An antibody Fv against a Phenylobacterium NUDIX protein

We start with an antibody Fv that rests its CDR-H3, CDR-L1 and CDR-L2 against helices and loops of our target, a putative NUDIX family NTP pyrophosphohydrolase from Phenylobacterium. Every structure and binding outcome here is computed, not measured.

Here is the target: MSAGKASSGANAGSAGLLVYRRRLDGPQVLLVHPGGPFWRGKELRAWSFPKGRIRQWEQPLAAARREFGEETGLEVDGPFLPLSPVRRSGGGLTFCWMTEADLDLSKARSNTFELMDRRGAPRSLPEIDAYEYCDAELALARIHKSLLPVLDEALRHLGVGPGRPVSGT

And here is the starting design: VH: EVQLVESGAEVVKPGASVKMSCKASGYTFTKHSIHWIKQTPGQGLEWIGAIFPKNGKTSYTQKFKVKATLTSDKSSSTAYMQLSSLTSEDSAVYFCARNWNFLTGEIAYWGQGTSVTVSS VL: DIVMTQSPASLTVSLGQRATISCRASKSLSDVGSDDVHWYQQRPGQPPKLLIYLDYLLNSGVPARFNGSGSGTDFTLNIHPVEEEDAATYYCQHYSGGRVTFGSGTKLEIK

Predicted structure:
């Protein structure tokens, strides 16, 4: 039985990419804010990184890259470092990778989803309505609670956290 | 590394005032608040308040608004707490401390504590 | 005005067993816009040390036998397996609006 490979069928899980970049004052991670009226104006514990469902017969990393492309309109080439999976609220796991890229967010474009307005007409809304490279402190305050373990593991790889001996400035 | 070095133990008489210090190093002093926490022997931790050195703004637990006065000196990277009108109930260890992430408030850095004994 | 109440106030656990420490908020922390709880270990004669932050993230150098969990009003610190060096007092802490609130404390003794 292979760990880390998604099986085909129901409850295959989700996959996502945590993109980071390095700056003189420390690493920044790319977070995204969900579109639609439910999340409007909600900042703390509302942000995520690009992720989505793994399709039937799809490898988890391939799904993570596809969802990244769909939600940002951008591409990343790797290398990809695997992170520990996290449990989804609806069952199954989210498989995650981190990779370094300094992306031009002015070129980011989101895929869309549909909602019915009050008159029953469909409206097309972006899945993602904001993109931002966040420093570690802001990222830890903004990210959805369920994704904190993934962010923490990524920051540990980047040498960031309370009590880290290598970062004194 | 971040360090907070507190002033030494104090033995004082009832009714007096005491002023203790917390010298900070290893970071930009004006970018982080200094918190003060009281611990009575055998008792828990009580948050007294905090000061933000950049602008001198303070916040206090209601119980300590009259008892404690927090100040800071940017030029020496030192925070101060003055306790007034001391009684035996003020005998405690007083910690200065700093959060790591001010948005989430975890107190990652602690001084060693200043013991205050109010004795007649 | 959030009060954090810990239980038990004191417990004694045999080496290798599980210690469970509870922290209860007087109202749901989700309702105040910050539901994060931090945990501290304080050995006798020492200042407190940050153990767990943001409910379940281990601070640097903290062994994996420490585990935090919870949401809303109920938060838990588990220690398994308990070791001799774990004898200490443990505090939970909440932060909102620039204000810090500590739990009442739990003293752990090893038998």
């Amino acid at each position: 039985m292979s760990a880390g490979k998604a099986s085909s069928g129901a409850n295959a899980g989700s996959a996502g990419l945590l993109v980071y970049r390095r700056r003189l004052d420390g690493p920044q991670v790319l977070l995204v804010h969900p579109g639609g009226p439910f999340w409007r104006g909600k900042e703390l514990r509302a942000w995520s990184f690009p992720k989505g469902r793994i399709r039937q017969w799809e490898q988890p990393l391939a799904a993570a890259r596809r969802e990244f492309g769909e939600e940002t309109g951008l591409e990343v080439d790797g290398p990809f470092l695997p992170l520990s999976p996290v449990r989804r609220s609806g069952g199954g796991l989210t498989f995650c990778w981190m990779t370094e890229a300094d992306l031009d967010l002015s070129k980011a474009r989101s895929n869309t989803f549909e909602l019915m307005d009050r008159r029953g007409a469909p409206r097309s809304l972006p899945e993602i309505d904001a993109y931002e490279y966040c420093d570690a402190e802001l990222a830890l305050a903004r990210i959805h609670k369920s994704l904190l373990p993934v962010l923490d593991e990524a920051l540990r790889h980047l040498g960031v956290g309370p009590g880290r001996p290598v970062s004194g400035t | 590394e971040v360090q907070l070095v507190e002033s030494g133990a104090e033995v004082v008489k009832p009714g007096a005032s005491v002023k203790m210090s917390c010298k900070a190093s290893g970071y930009t002093f004006t970018k982080h608040s200094i918190h003060w926490i009281k611990q009575t022997p055998g008792q828990g931790l009580e948050w007294i308040g905090a000061i933000f050195p950049k602008n001198g703004k303070t916040s206090y637990t209601q119980k300590f608004k009259v008892k404690a006065t927090l100040t800071s000196d940017k030029s020496s990277s030192t925070a101060y707490m003055q306790l007034s009108s001391l009684t035996s109930e003020d005998s405690a260890v007083y910690f200065c401390a700093r959060n790591w992430n001010f948005l989430t408030g975890e107190i990652a850095y602690w001084g060693q504590g200043t013991s205050v004994t109010v004795s007649s | 005005d959030i009060v954090m109440t810990q239980s038990p106030a004191s417990l004694t656990v045999s080496l290798g067993q599980r210690a469970t420490i509870s922290c209860r908020a007087s109202k749901s922390l989700s309702d105040v816009g910050s539901d994060d709880v931090h945990w501290y270990q304080q050995r006798p004669g020492q200042p407190p040390k940050l153990l767990i932050y943001l409910d379940y993230l281990l601070n640097s150098g903290v062994p994996a036998r420490f585990n935090g969990s919870g949401s809303g009003t109920d938060f838990t610190l588990n220690i398994h397996p308990v070791e001799e060096e774990d004898a200490a007092t443990y505090y939970c802490q909440h932060y909102s609006g620039g204000r810090v609130t500590f739990g009442s404390g739990t003293k752990l003794e090893i038998k």

H: and L: mark the binder's heavy and light chains, and target residues have no prefix. Numbering runs sequentially along each chain, not by an antibody scheme.

CDR-H3 covers E137, L138, L140 and A141 and reaches the loop at P162. CDR-L2 stretches from K145 past L148 to that same loop, while aspartates in CDR-L1 pair with R45 and K145. Each trial makes swaps in the best design so far, the incumbent.

Trial 1 is H:W100->I + L:L58->N. The tryptophan lies against L140, G161 and P162; the leucine has no steady target contact. Together, the swaps sharply decrease predicted affinity. The variant cannot be placed reliably, so neither swap can be singled out.

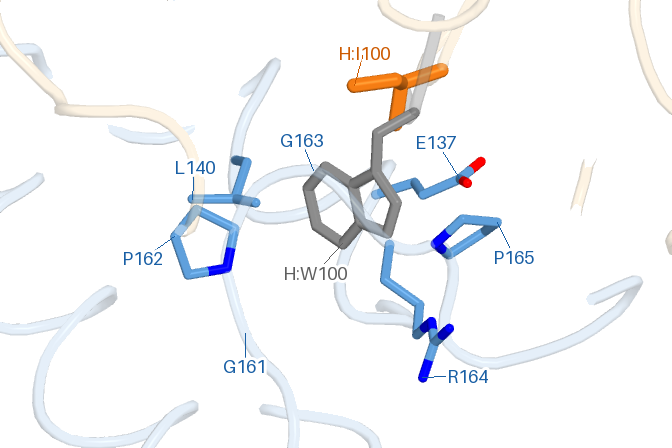
H:W100->I near L140, G161 and P162, with the old side chain gray, the new one orange and target residues blue. Dashes in these pictures mark polar contacts in a single prediction; only those that persist from model to model count as bonds in the text.

Trial 2 is H:T104->S + L:N59->S, at residues touching A141 and P162 respectively. This variant shows far poorer predicted binding. No dependable pose emerges; smaller side chains may lose useful contact, but that is conjecture.

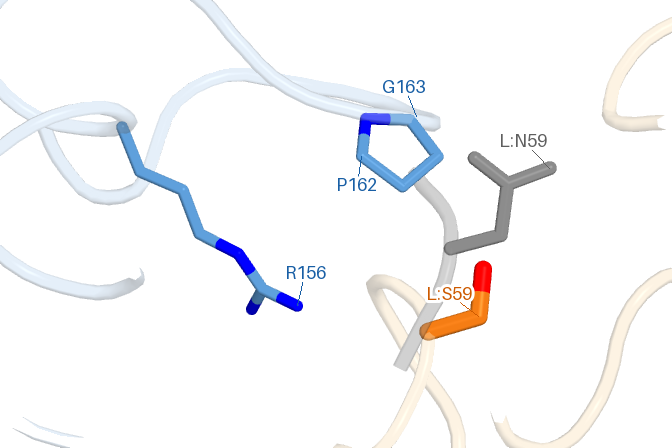
L:N59->S near R156, P162 and G163.

Trial 3 is L:L58->D alone, replacing the leucine that lacks a steady target partner. It seems, in the prediction, to bind far less strongly than the incumbent. Its placement is uncertain, and contacts offer no explanation. Perhaps the leucine supports the shape of CDR-L2.

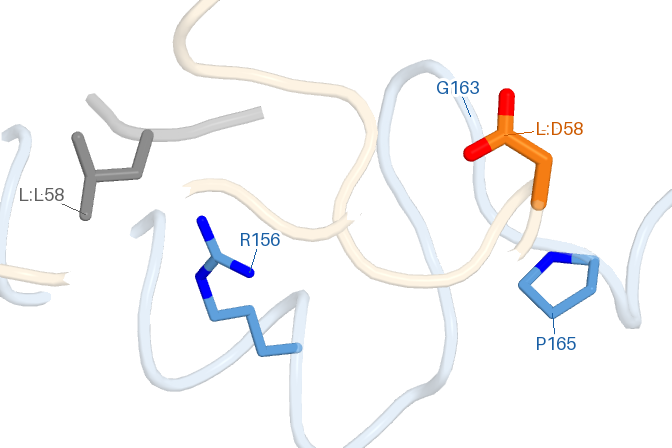
L:L58->D near R156, G163 and P165, with the variant laid onto the earlier pose.

Trial 4 is L:Y53->V + L:L58->V, changing that leucine along with a framework tyrosine that hydrogen-bonds to D152 and touches P162. The binder bearing both is predicted to underperform the incumbent badly, and has no trustworthy pose. Three losing variants now share a swap at L:L58, though only trial 3 isolates one.

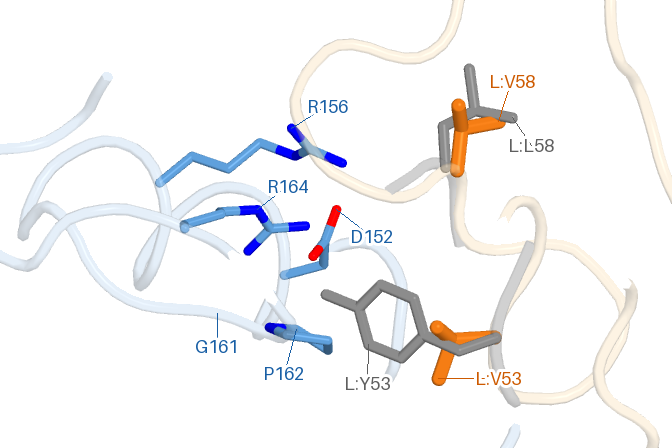
L:Y53->V + L:L58->V near D152, R156 and P162.

Trial 5 is L:L57->K, where the leucine rests against L148 and D152. The computed result is a large regression from the incumbent, which is still our starting design. The pose is unresolved, but a charge beside nonpolar L148 may cost more than any pairing with D152 repays.

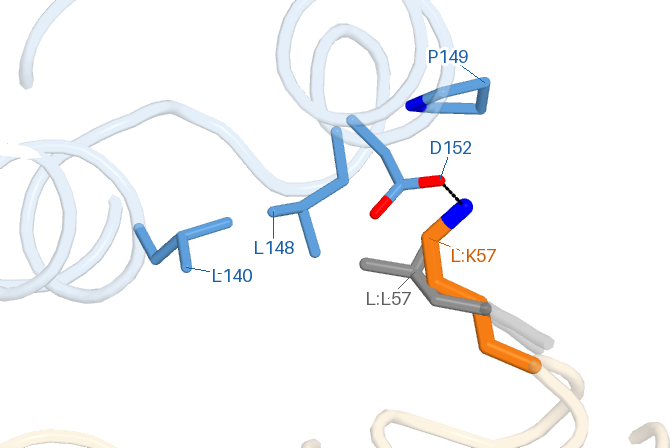
L:L57->K near L148, P149 and D152.

Trial 6 is H:F102->K + L:V32->W. Neither original residue contacts the target steadily. With these swaps, the target is expected to find the binder a tighter partner, and we have a new incumbent. The lysine grazes E137 and the tryptophan brushes L44. Charge attraction to E137 could help, but the contacts are faint and the credit is inseparable.

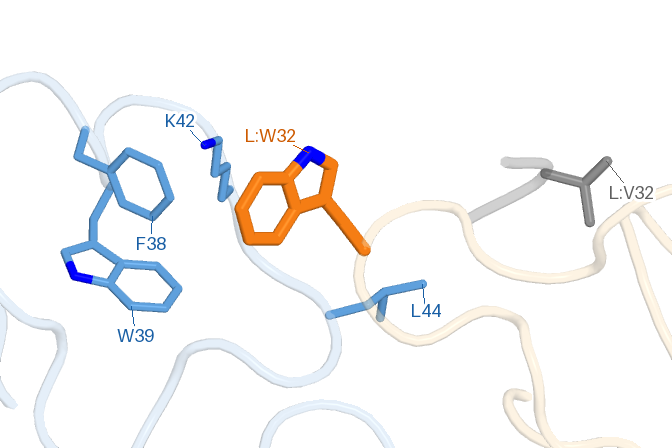
L:V32->W near W39, K42 and L44, with the old binder laid onto the new pose.

Trial 7 is L:W32->D + L:D36->N, replacing the tryptophan beside L44 and an aspartate salt-bridged to R45 and K145. The change increases predicted affinity, and both swaps carry forward. L:D32 only skims L44, L:N36 hydrogen-bonds to R45, and the backbone of L:G70 gains a hydrogen bond to K145. Those salt bridges appear dispensable, perhaps because the polar contacts rearrange favorably.

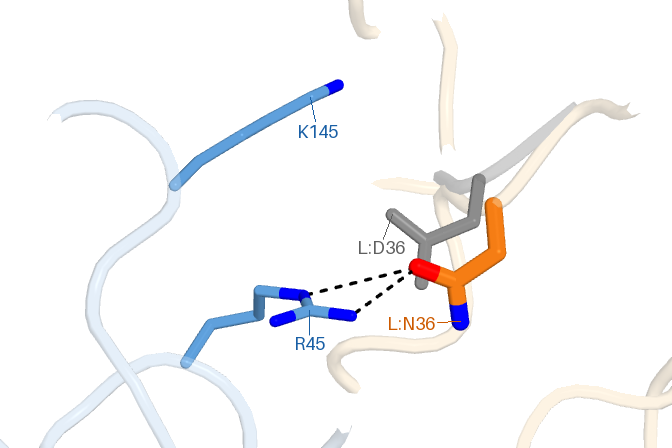
L:D36->N near R45 and K145.

Trial 8 is L:Y56->L. The tyrosine lies along K145, L148 and P149 and hydrogen-bonds to the K145 backbone. The variant shows better predicted binding and becomes the incumbent. Leucine keeps only the P149 contact, so added contacts cannot explain the gain. A compact nonpolar group may simply fit better against the proline ring.

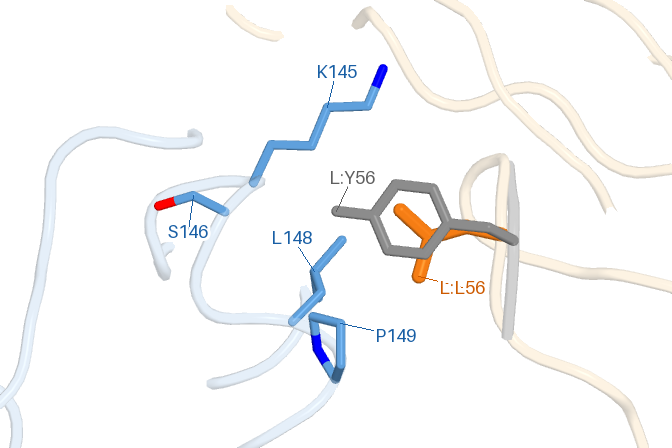
L:Y56->L near K145, L148 and P149.

Trial 9 is L:S60->N, at a serine touching G163. The modelled variant seems to bind about as strongly as the incumbent, which stays. Asparagine keeps the contact and adds a hydrogen bond to the G163 backbone, possibly just replacing a bond to water.

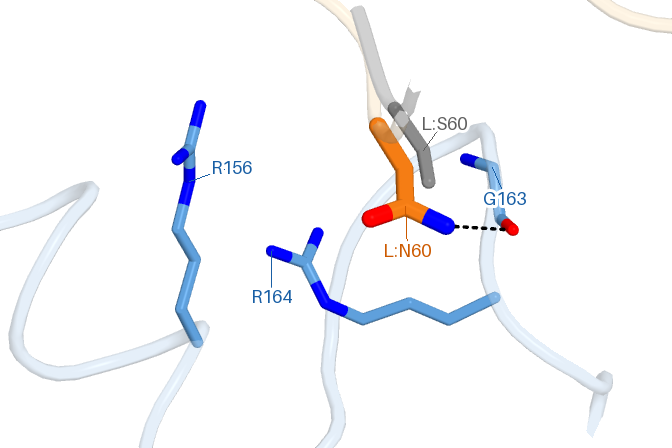
L:S60->N near R156, G163 and R164.

Trial 10 is H:W100->F + H:N101->G. The tryptophan now spans L140, V160, G161 and P162, and the asparagine sits against E137, hydrogen-bonded to its backbone. This binder is predicted to fall far short of the incumbent. Phenylalanine retains only G161 and P162, and glycine scarcely reaches E137. The smaller ring, the lost bond or a floppier loop could each contribute.

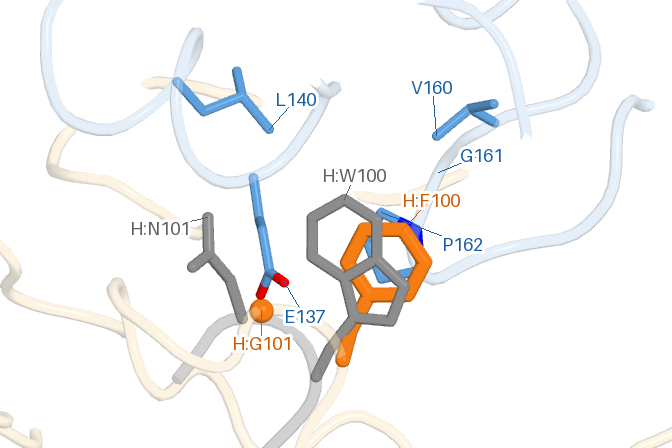
H:W100->F + H:N101->G near E137, L140, G161 and P162.

Trial 11 is H:L103->H + L:G33->I. The leucine contacts L138 and A141; the glycine just brushes L44 and R45. The computed result is essentially no change, so the incumbent stands. Histidine keeps the leucine's partners and adds E137, while isoleucine grazes L44. This edge of the helix apparently accepts a more polar neighbor.

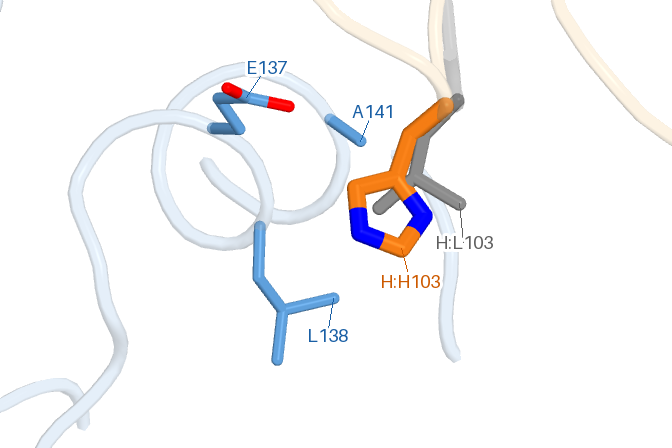
H:L103->H near E137, L138 and A141.

Trial 12 is L:S60->T, again at the serine beside G163. If we build this in, the target is expected to find much the same partner, and we keep serine. Threonine holds the G163 contact and hydrogen-bonds to R164. As with asparagine, the new bond may only repay the cost of displacing water.

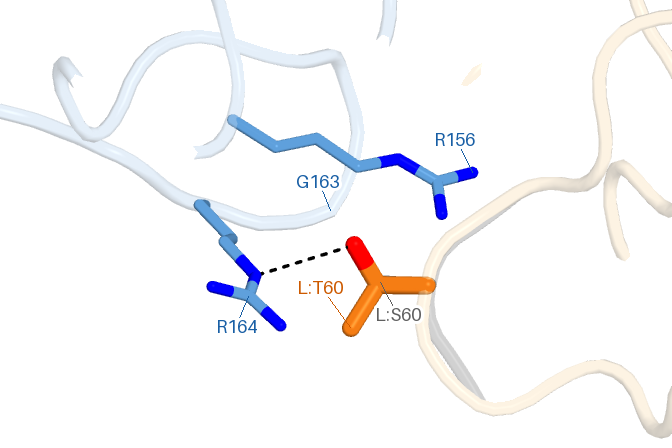
L:S60->T near R156, G163 and R164.

Trial 13 is H:N101->L + L:N36->V. These asparagines hydrogen-bond to the E137 backbone and to R45 respectively. The change decreases predicted affinity and is dropped. The new leucine touches E137 and L140, while valine hardly meets R45 and K145. Elsewhere, the backbones of H:L103 and L:D35 gain bonds to E137 and K145, but L:L50 leaves P162 and L:N59 loses its bond to G163. The gains probably fail to cover the lost asparagine bonds and the looser hold on that loop.

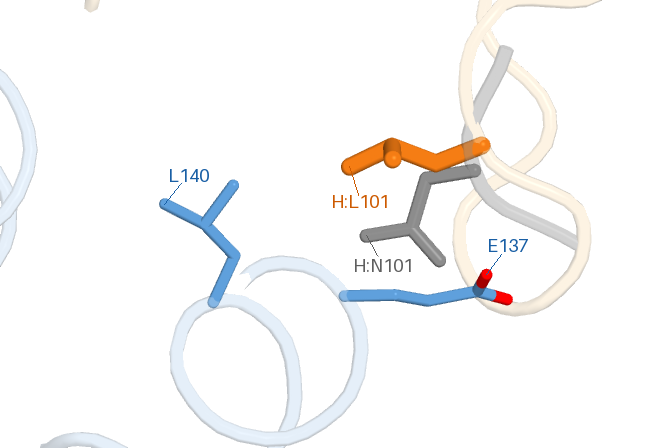
H:N101->L near E137 and L140.

Trial 14 is H:W100->F + L:D35->G. The tryptophan covers L140 and V160 through P162; the aspartate by now only grazes R45 and K145. The variant shows roughly unchanged predicted binding, and the incumbent remains. Phenylalanine gives up just L140, glycine makes no steady contact, H:K102 gains a salt bridge to E137, and L:L57 reaches P149. This points toward H:N101->G as the trouble in trial 10, although the new contacts could mask a cost of phenylalanine.

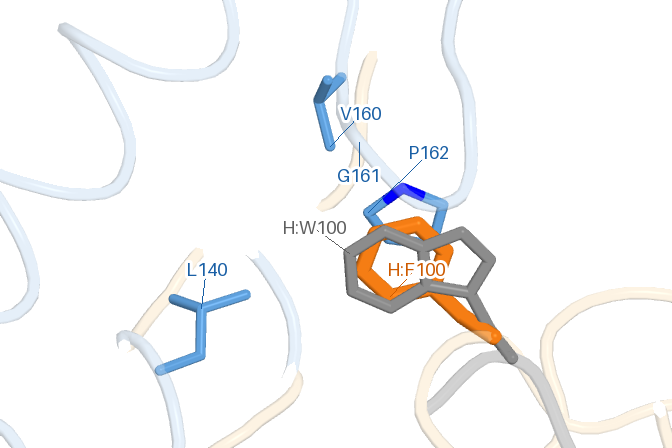
H:W100->F near L140, V160, G161 and P162.

Trial 15 is L:L54->F, where the leucine nestles against L140 and L148. By prediction, it seems to bind far less strongly than the incumbent, so leucine stays. Phenylalanine meets the same partners and L:L57 gains P149, which leaves the loss unexplained by contacts. The rigid ring may be too bulky here.

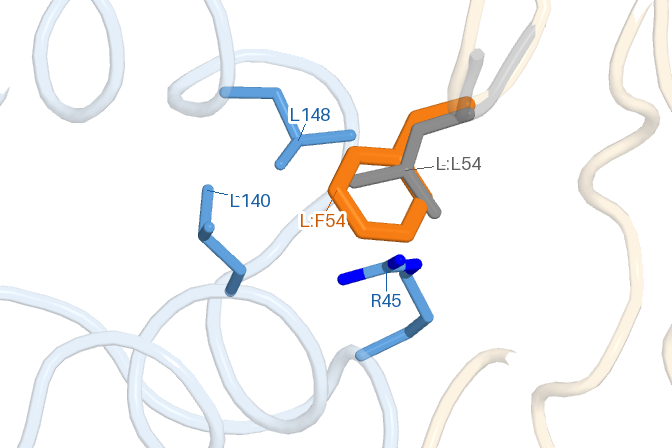
L:L54->F near R45, L140 and L148.

Trial 16 is L:Y53->I, at the tyrosine that bonds to D152 and touches P162. The binder bearing it is predicted to perform like the incumbent, which we keep. Isoleucine retains P162 but not the bond. Also lost are the bonds from L:N36 to R45 and L:N59 to G163, and the L:L54 contact with L140. Why this costs so little is unclear, but it casts further suspicion on L:L58->V in trial 4.

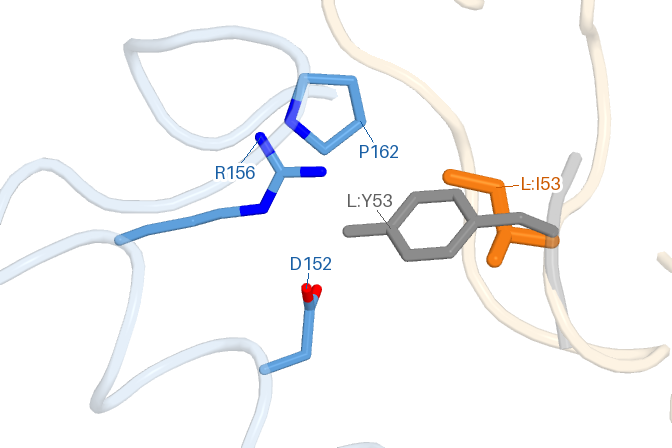
L:Y53->I near D152, R156 and P162.

The best design overall is the incumbent from trial 8, carrying H:F102->K + L:V32->D + L:D36->N + L:Y56->L. Its predicted binding is far better than the start's, and its interface is modelled with confidence.

Here is its sequence: VH: EVQLVESGAEVVKPGASVKMSCKASGYTFTKHSIHWIKQTPGQGLEWIGAIFPKNGKTSYTQKFKVKATLTSDKSSSTAYMQLSSLTSEDSAVYFCARNWNKLTGEIAYWGQGTSVTVSS VL: DIVMTQSPASLTVSLGQRATISCRASKSLSDDGSDNVHWYQQRPGQPPKLLIYLDLLLNSGVPARFNGSGSGTDFTLNIHPVEEEDAATYYCQHYSGGRVTFGSGTKLEIK

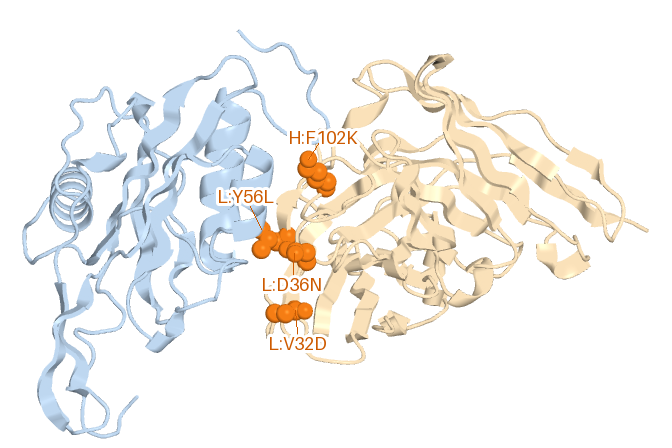
The final complex, with the target pale blue, the binder pale orange and side chains that differ from the start as orange spheres.

So what does this target want? In CDR-H3, the predictions favor an aromatic at H:100 against G161 and P162, and asparagine at H:101 for the E137 backbone, with H:L103 and H:T104 covering A141. In CDR-L2, they favor leucines at L:54, L:56 and L:57 over the nonpolar patch of L140, L148 and P149, beside the untested salt bridge from L:D55 to K145. They also favor leucine at L:58, although its final contact, with R156, is through the backbone. Lysine at H:102, aspartate at L:32 and neutral asparagine at L:36 are supported only by paired swaps.

The predictions argue against phenylalanine at L:54, lysine at L:57, aspartate at L:58, and shrinking H:T104 and L:N59 together. They offer no clear reward for extra hydrogen bonds at L:60. On this surface, they seem to favor a well-fitting side chain over one that merely touches more.